# Interface replacements in a nanobody designed against *Smittium culicis* LAMTOR5

Target, late endosomal/lysosomal adaptor and MAPK and MTOR activator 5 (LAMTOR5): MIHNNDIETEHAFARLCQDRSLSDVLVTTSDSAVIHCKGELFTPPQVSDLTLLAKESCQLLARNSAASQPPAHPNNIRVSVIVNNLNISLTPINDTLFTIASKLPRQN

Starting nanobody: QVQLVESGGGLVQVGGSLRLSCVVSGSEFTPYQMGWYRQAPGKRREMVADILITGYTDYAGSVKGRFTISRDNAKKTSYLQMNNVKPEDTGVYYCRLLNGRLYWGQGTQVTVSS

This is the structural model for those sequences.
């Protein structure tokens, strides 16, 4: 049986796959289980590292918010990393992590 | 524990049809996503088709309209129906499965001859 959250996650993945500027799309749980994947950029060891990066980034922002302001409304966390010819974006949504990659054009 | 058994590859004439099957064993999980990738000699492996647990499908542009992916969740099997095959469809076809971890099959050869 498919839960509503699973259906919403699947629809989000499908919409991202239609975006031709994205070479890779990865959807994982907070426990690093792989739910959906397009492409081959992300290997199983990298999934754990991506999950940890997202968790640590959220914890850092939560600590700073609690110290200066109450968390009166939800913050969207997006982590973007540009490495060489890759643009990688991590977005935690509820209990899932969406990791999106696109390749920048190569130079001569 | 988890094993993917591909079948249905072989020799097919241009314009012909072939049906590939991938059976998952060693798991009680229904895969979230099943797919087919292919690799021609000297080229990178490329996505051919994906099917999600609800039945949503996605295809590479080069095969859209000619190939159809389907799945039987009770049998934990995916099928790739290849119609109107072309010489450029020649290659090794790999089943891919996601059920919390990512698994690949060993591949099955498809050769399109004129």
């Amino acid at each position: 049986m498919i839960h509503n959250n699973d259906i919403e996650t699947e629809h989000a993945f499908a919409r991202l796959c239609q975006d031709r500027s994205l070479s890779d799309v990865l959807v994982t749980t907070s426990d690093s289980a792989v739910i959906h994947c397009k492409g081959e950029l992300f290997t199983p060891p990298q999934v754990s590292d991506l999950t940890l990066l997202a968790k640590e980034s959220c914890q850092l922002l939560a600590r700073n918010s609690a110290a200066s302001q109450p968390p009166a409304h939800p913050n969207n966390i997006r982590v973007s990393v540009i490495v060489n010819n890759l643009n990688i974006s991590l977005t935690p949504i509820n209990d899932t992590l969406f990791t999106i990659a696109s390749k920048l054009p190569r130079q001569n | 524990q988890v094993q993917l058994v591909e079948s249905g590859g072989g020799l097919v004439q241009v314009g012909g049809s072939l049906r590939l099957s991938c059976v998952v064993s060693g798991s009680e999980f229904t895969p979230y996503q099943m797919g087919w990738y292919r690799q021609a000699p000297g080229k990178r492996r490329e996505m051919v088709a994906d099917i999600l647990i609800t039945g949503y499908t996605d295809y590479a542009g080069s095969v859209k309209g000619r190939f159809t992916i389907s799945r039987d969740n009770a049998k934990k099997t995916s099928y790739l129906q290849m119609n109107n095959v072309k010489p450029e469809d020649t290659g090794v076809y790999y089943c891919r499965l996601l059920n919390g971890r990512l698994y690949w099959g060993q591949g099955t050869q498809v050769t399109v001859s004129s």

The site comprised a target helix bearing E10, F13 and A14, a strand spanning V34 to K38, and the following loop at G39 and E40. The binder's CDR2 lay against the helix, CDR1 and CDR3 met the strand, and framework residues Y37, R45 and W104 surrounded target E40. Numbering is sequential along each chain and follows no antibody scheme.

All structures and binding outcomes were predicted by computation, with no experimental measurements. A script chose the binder replacements, and each variant was compared with its parent, the best design at that point.

## Variant 1: Q33N, L98I

Changing Q to N at position 33 and L to I at position 98 gave a far poorer predicted binder. In the parent, Q33 (CDR1) rested against target F13 and hydrogen-bonded to H36 and the C37 backbone, while L98 (CDR3) covered target V34, H36 and C37. The shorter asparagine may not have reached those partners, but the variant could not be placed reliably on the target.

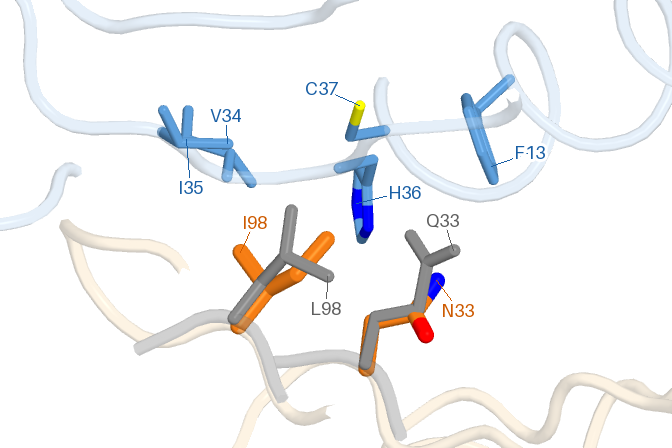
Binder replacements Q33N and L98I near target F13 and V34 to C37, with old side chains gray, new ones orange and target residues blue. Each close-up shows one of several predicted models, with close polar atoms joined by dashes; a bond that most other predictions lack is treated as absent in the text.

## Variant 2: D58F, R96I

With D to F at position 58 and R to I at position 96, the modelled interaction became much weaker. Binder D58 (CDR2) had only grazed target C17, whereas R96 (CDR3) had hydrogen-bonded to the target backbone at C37 and G39. No dependable complex emerged, possibly because an isoleucine side chain cannot donate those bonds.

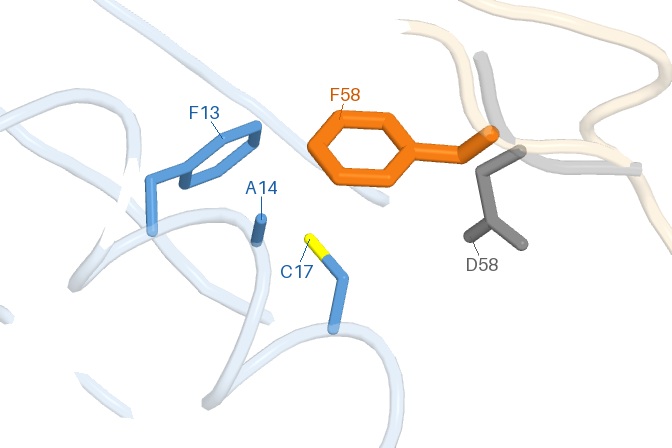
Binder replacement D58F beside target F13, A14 and C17.

## Variant 3: I53H, N99W

The variant carrying I to H at position 53 and N to W at position 99 greatly underperformed in silico. Binder I53 (CDR2) had leaned on target I2 and made a backbone hydrogen bond to E10, and N99 (CDR3) had scarcely reached target V34. The rings may have been hard to accommodate, though the variant's placement was too uncertain to tell.

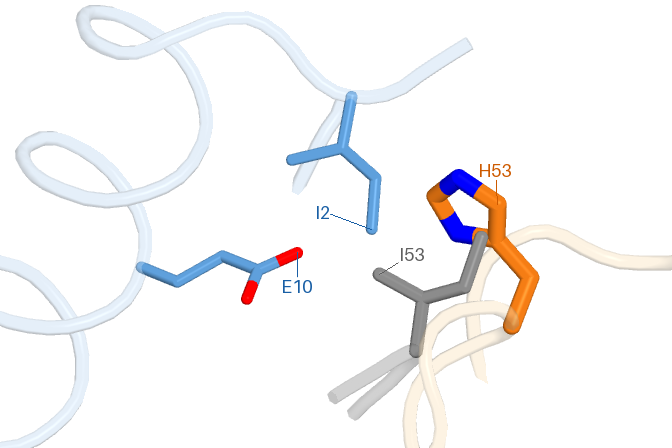
Binder replacement I53H with target I2 and E10.

## Variant 4: D50E, L52P

Predicted binding weakened sharply after D to E at position 50 and L to P at position 52. In the parent's CDR2, D50 lay marginally against target C37, while L52 bridged helix and strand at target E10, F13 and H36. Proline could have removed that bridge and distorted the backbone, but there was no credible pose to inspect.

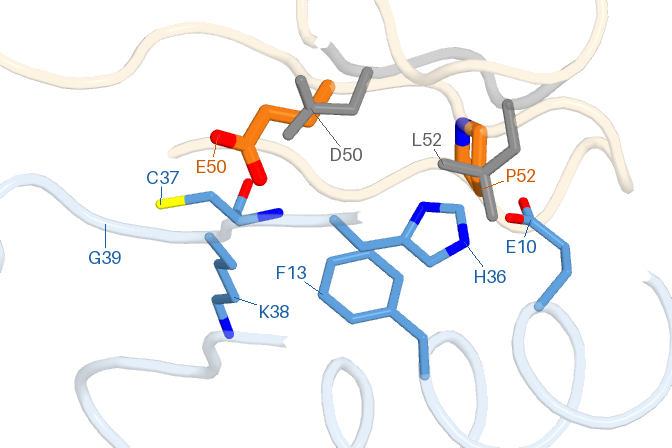
Binder replacements D50E and L52P facing target E10, F13 and H36 to G39.

## Variant 5: L98W, G100Y

Replacements of L to W at position 98 and G to Y at position 100 produced a much poorer predicted binder. Both CDR3 positions had lain against the target strand, L98 through its side chain and G100 through a main-chain hydrogen bond with target V34. The binding geometry became uncertain, perhaps because large aromatics prevented so close an approach.

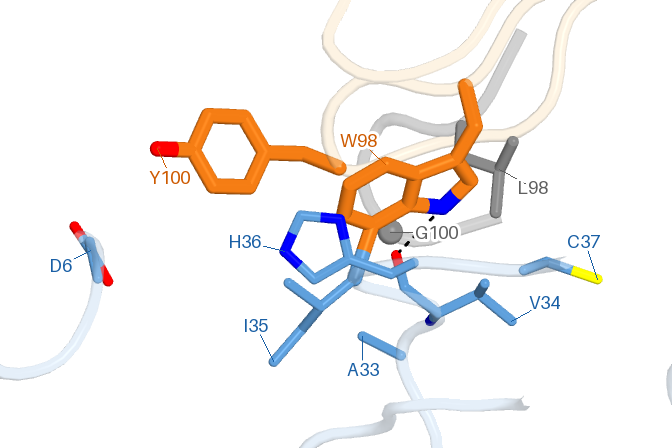
Binder replacements L98W and G100Y near target D6 and A33 to C37.

## Variant 6: Y32E, Q33N

Combining Y to E at position 32 with Q to N at position 33 weakened the modelled interaction severely. Binder Y32 had covered target I35, a nonpolar partner ill suited to glutamate, and the complex was no longer well defined. Both variants containing N33 had now fared badly, suggesting that glutamine's reach mattered, although neither isolated it.

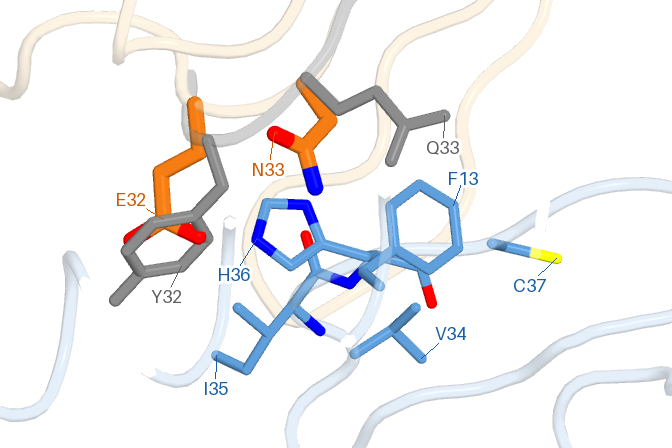
Binder replacements Y32E and Q33N, overlaid on the parent's pose, near target F13, I35 and H36.

## Variant 7: Q33L, I53N

A far poorer predicted binder resulted from Q to L at position 33 and I to N at position 53. Leucine lacked the amide that had bonded to target H36 and C37, and asparagine offered less nonpolar surface to target I2. Either loss could have contributed, as no reliable arrangement was found.

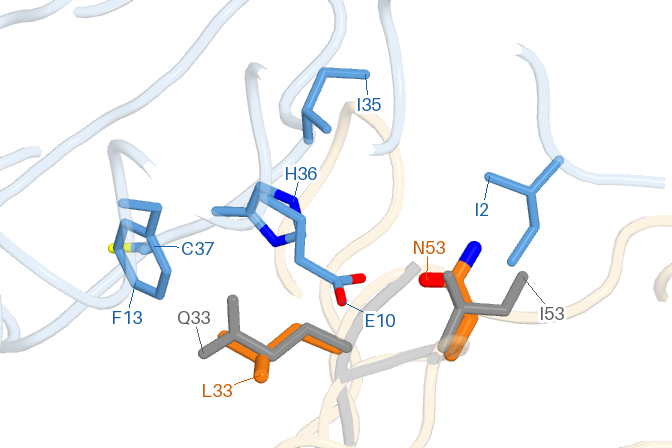
Binder replacements Q33L and I53N, superimposed on the parent's pose, with target I2, E10, H36 and C37.

## Variant 8: Y32V, L98K

With Y to V at position 32 and L to K at position 98, the design underperformed heavily in silico. The parent's residues had together covered target V34 to C37. Lysine would have brought a charge onto this largely nonpolar patch, a plausible penalty, though the new contacts could not be established.

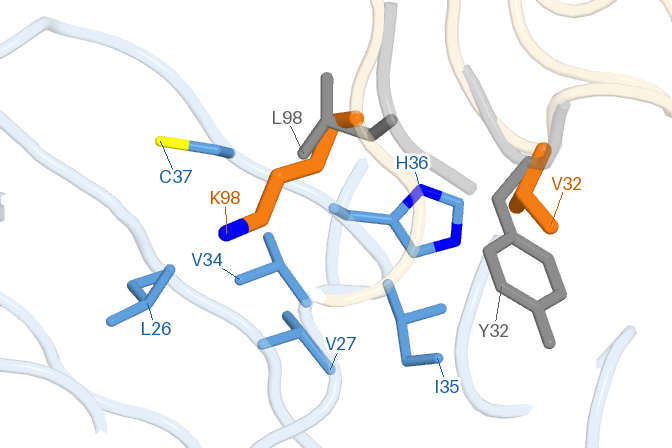
Binder replacements Y32V and L98K, laid onto the parent's pose, beside target L26, V27 and V34 to C37.

## Variant 9: Q33M, R96W

The modelled interaction was far weaker with Q to M at position 33 and R to W at position 96. Both original side chains had hydrogen-bonded to the target C37 backbone. The variant had no convincing pose, consistent with exposed backbone needing well-placed polar partners more than hydrophobic bulk.

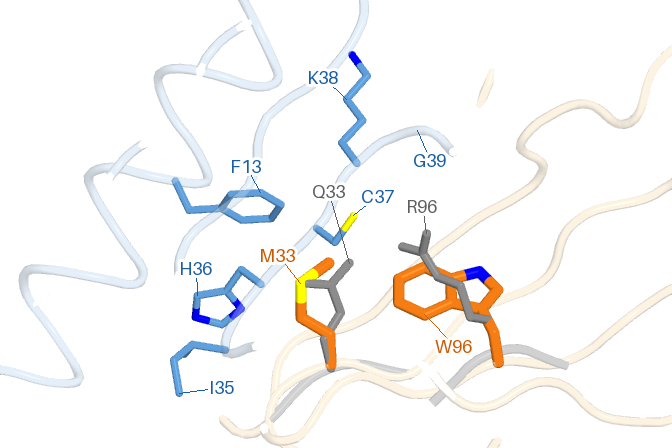
Binder replacements Q33M and R96W, overlaid on the parent's pose, near target F13 and I35 to G39.

## Variant 10: I53S, N99D

Changing I to S at position 53 and N to D at position 99 gave a better predicted binder. Binder S53 gave up the packing against target I2, but kept the backbone bond to E10 and added another through its hydroxyl, a good donor for a carboxylate. Binder D99, like the asparagine, only brushed target V34. The contacts pointed toward serine without isolating its effect. Both replacements were carried forward.

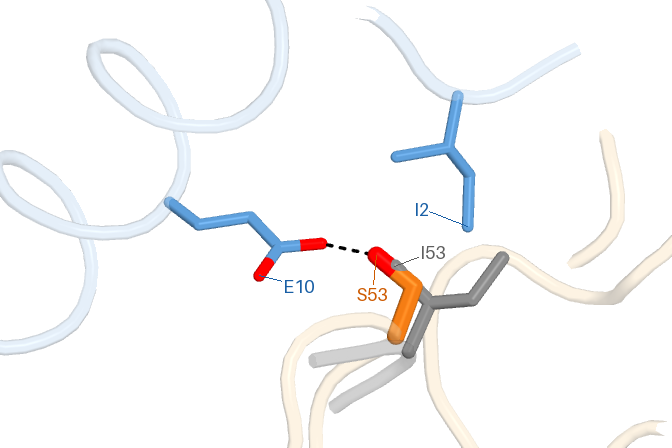
Binder replacement I53S beside target I2 and E10.

## Variant 11: D50T, S53G

Against the new parent, D to T at position 50 and S to G at position 53 greatly underperformed in silico. Glycine removed the hydroxyl bonded to target E10 and may have loosened CDR2, while threonine removed a charge near target C37. The complex was too uncertain to distinguish these effects.

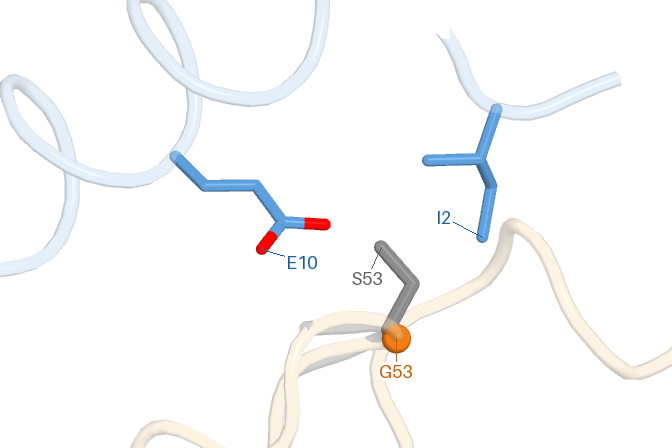
Binder replacement S53G, laid onto the parent's pose, with target I2 and E10.

## Variant 12: D58V, D99W

Pairing D to V at position 58 with D to W at position 99 made the modelled interaction much weaker. Binder D58 had lightly touched target C17 and K38, whereas V58 packed against A14 and C17. Binder W99 lost the faint contact with target V34, and binder L102 gained one with C37. The added packing did not explain the decline, though losing an acid near target K38 may have contributed.

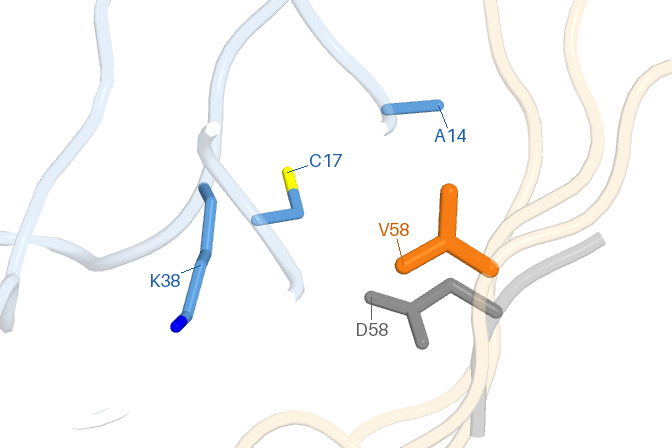
Binder replacement D58V among target A14, C17 and K38.

## Variant 13: D99W, G100F

The design with D to W at position 99 and G to F at position 100 was a far poorer predicted binder. Adjacent aromatics now occupied the stretch of CDR3 that had paired with the target V34 backbone. No trustworthy pose was obtained, possibly because this pairing depended on glycine's small size or flexibility.

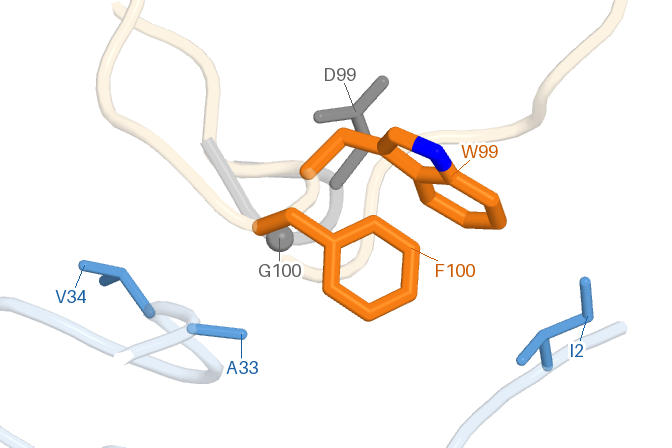
Binder replacements D99W and G100F near target I2, A33 and V34.

## Variant 14: T54S, L98V

With T to S at position 54 and L to V at position 98, the modelled interaction became stronger. Binder S54 (CDR2) kept both hydrogen bonds to target E10 while losing threonine's packing. Binder V98 still covered target V34, I35 and H36 but released C37, and binder L102 settled against V34 and C37. The smaller valine may have made room for L102, although the replacements were not tested separately. Both passed into the new parent.

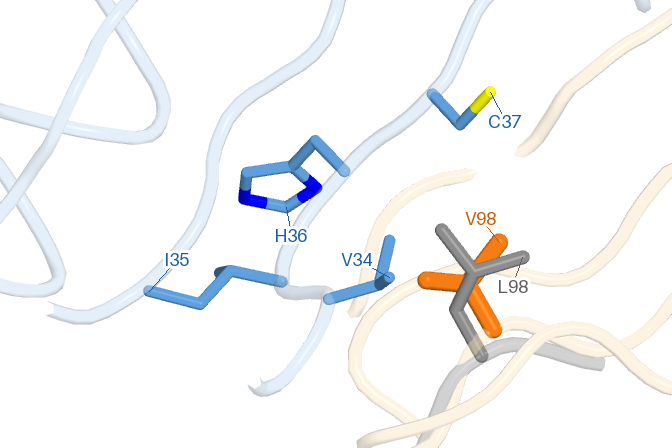
Binder replacement L98V against target V34 to C37.

## Variant 15: M34I, D99H

Changing M to I at position 34 and D to H at position 99 left predicted binding about the same. Binder position 34 (CDR1) had no persistent target contact with either side chain, and H99 remained at the fringe of target V34. Binder L102 lost its packing on that valine without evident cost. The parent was retained.

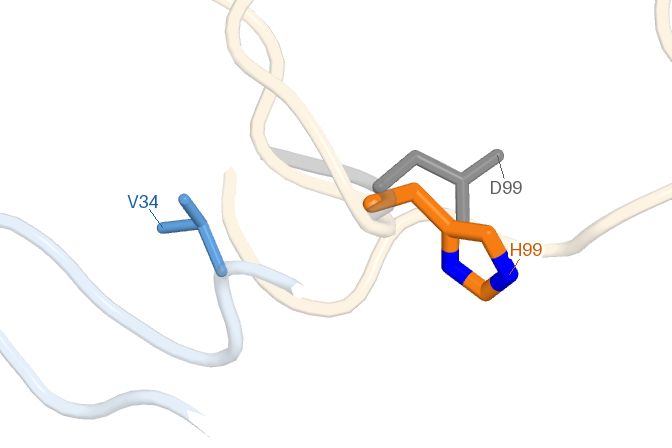
Binder replacement D99H beside target V34.

## Variant 16: S54P, G100L

A poorer predicted binder followed from S to P at position 54 and G to L at position 100. The pose shifted, the hydrogen bonds these positions had made to target E10 and V34 disappeared, and neither new residue found a steady partner. Binder L102 also left target V34. Proline has neither a hydroxyl nor a backbone NH to offer, and leucine may have hindered pairing with the strand.

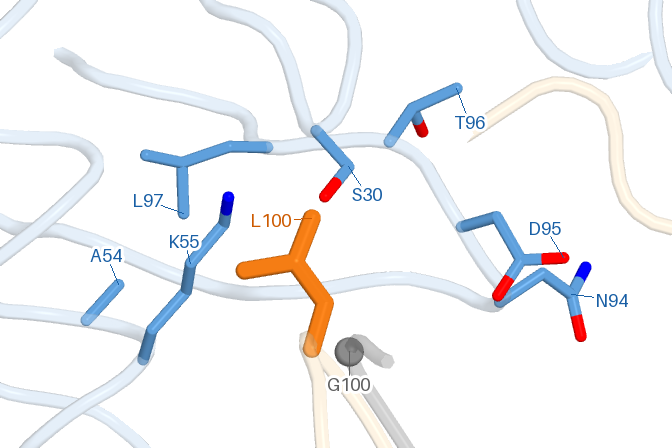
Binder replacement G100L, with the parent laid onto the variant's pose, near target S30, A54, K55 and N94 to L97.

## Variant 17: Y32S, D99K

The variant with Y to S at position 32 and D to K at position 99 roughly matched its parent in silico. Binder S32 exchanged ring packing on target I35 for a hydrogen bond to its backbone, which may have offset other losses. Binder V98 and L102 lost contact with target H36 and V34, respectively, and binder K64 approached the similarly charged target R20. Neither replacement was kept.

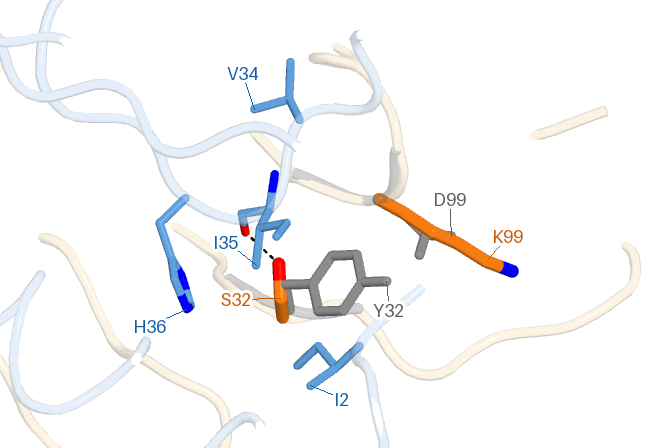
Binder replacements Y32S and D99K with target I2 and V34 to H36.

## Variant 18: S53R, V98A

The modelled interaction was essentially unchanged by S to R at position 53 and V to A at position 98. Binder R53 kept the backbone bond to target E10 and traded the side-chain bond for a salt bridge with target D6. Binder A98 only skimmed target V34 and I35, where valine had packed. Gain and loss may have cancelled, and the parent stayed in place.

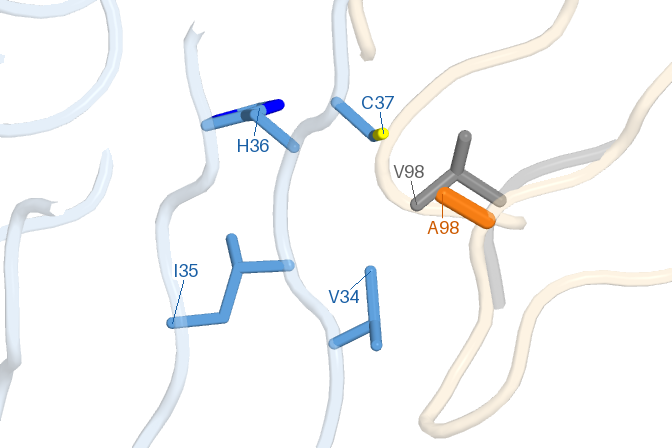
Binder replacement V98A facing target V34 to C37.

## Variant 19: D50S, Y56F

Together, D to S at position 50 and Y to F at position 56 underperformed in silico. Binder F56 (CDR2) rested on target A14 as tyrosine had, while S50 lost a marginal contact with target C37. Elsewhere, binder Y32 and V98 stopped packing on target I35 and H36, respectively, and S53 lost its backbone bond to target E10. These scattered losses suggested an indirect effect on how the loops sat.

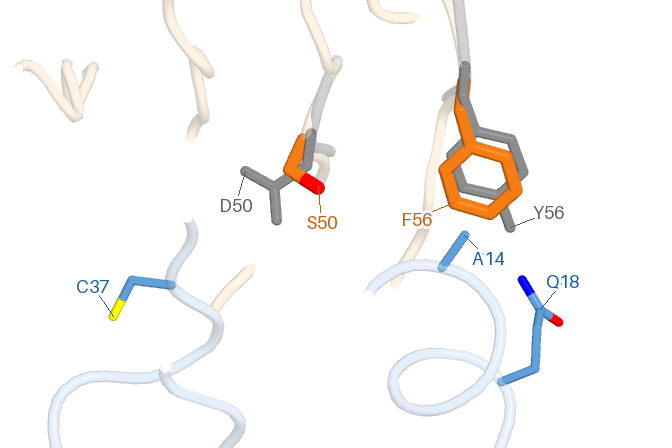
Binder replacements D50S and Y56F near target A14, Q18 and C37.

## Final design: I53S, T54S, L98V, N99D

Variant 14, which inherited the replacements of variant 10, was the best overall and a far better predicted binder than the starting nanobody. Its interface, modelled with moderate confidence, also included a salt bridge between binder D58 and target K38.

Final sequence: QVQLVESGGGLVQVGGSLRLSCVVSGSEFTPYQMGWYRQAPGKRREMVADILSSGYTDYAGSVKGRFTISRDNAKKTSYLQMNNVKPEDTGVYYCRLVDGRLYWGQGTQVTVSS

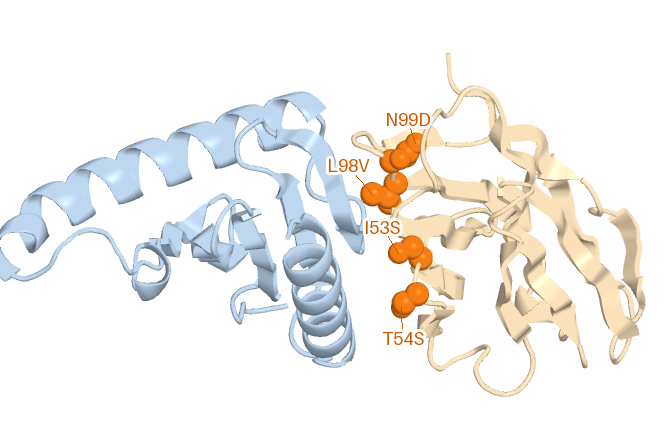
The final complex, with the target pale blue, the binder pale orange and side chains that differ from the start as orange spheres.

## What the predictions favored

Because replacements came in pairs, preferences at single positions remained inferences. At the target helix, the predictions favored small hydrogen-bond donors at binder positions 53 and 54 facing target E10, flanked by nonpolar L52 and an aromatic at position 56. Along the strand, they favored a compact aliphatic residue at binder position 98 with L102 alongside, glycine at 100, and the long polar side chains of Q33 and R96 reaching the target backbone. Binder Y37, R45 and W104 held target E40 but were never varied.

Binder position 99 was peripheral and accepted either charge, and serine at 32 and arginine at 53 were each tolerated in one pairing. The changes to avoid were those seen only in poorer predicted binders, chiefly replacing Q33, R96, D50 or D58, placing proline at 52 or 54, putting lysine at 98, and crowding positions 98 to 100 with tryptophan or position 100 with any bulky side chain.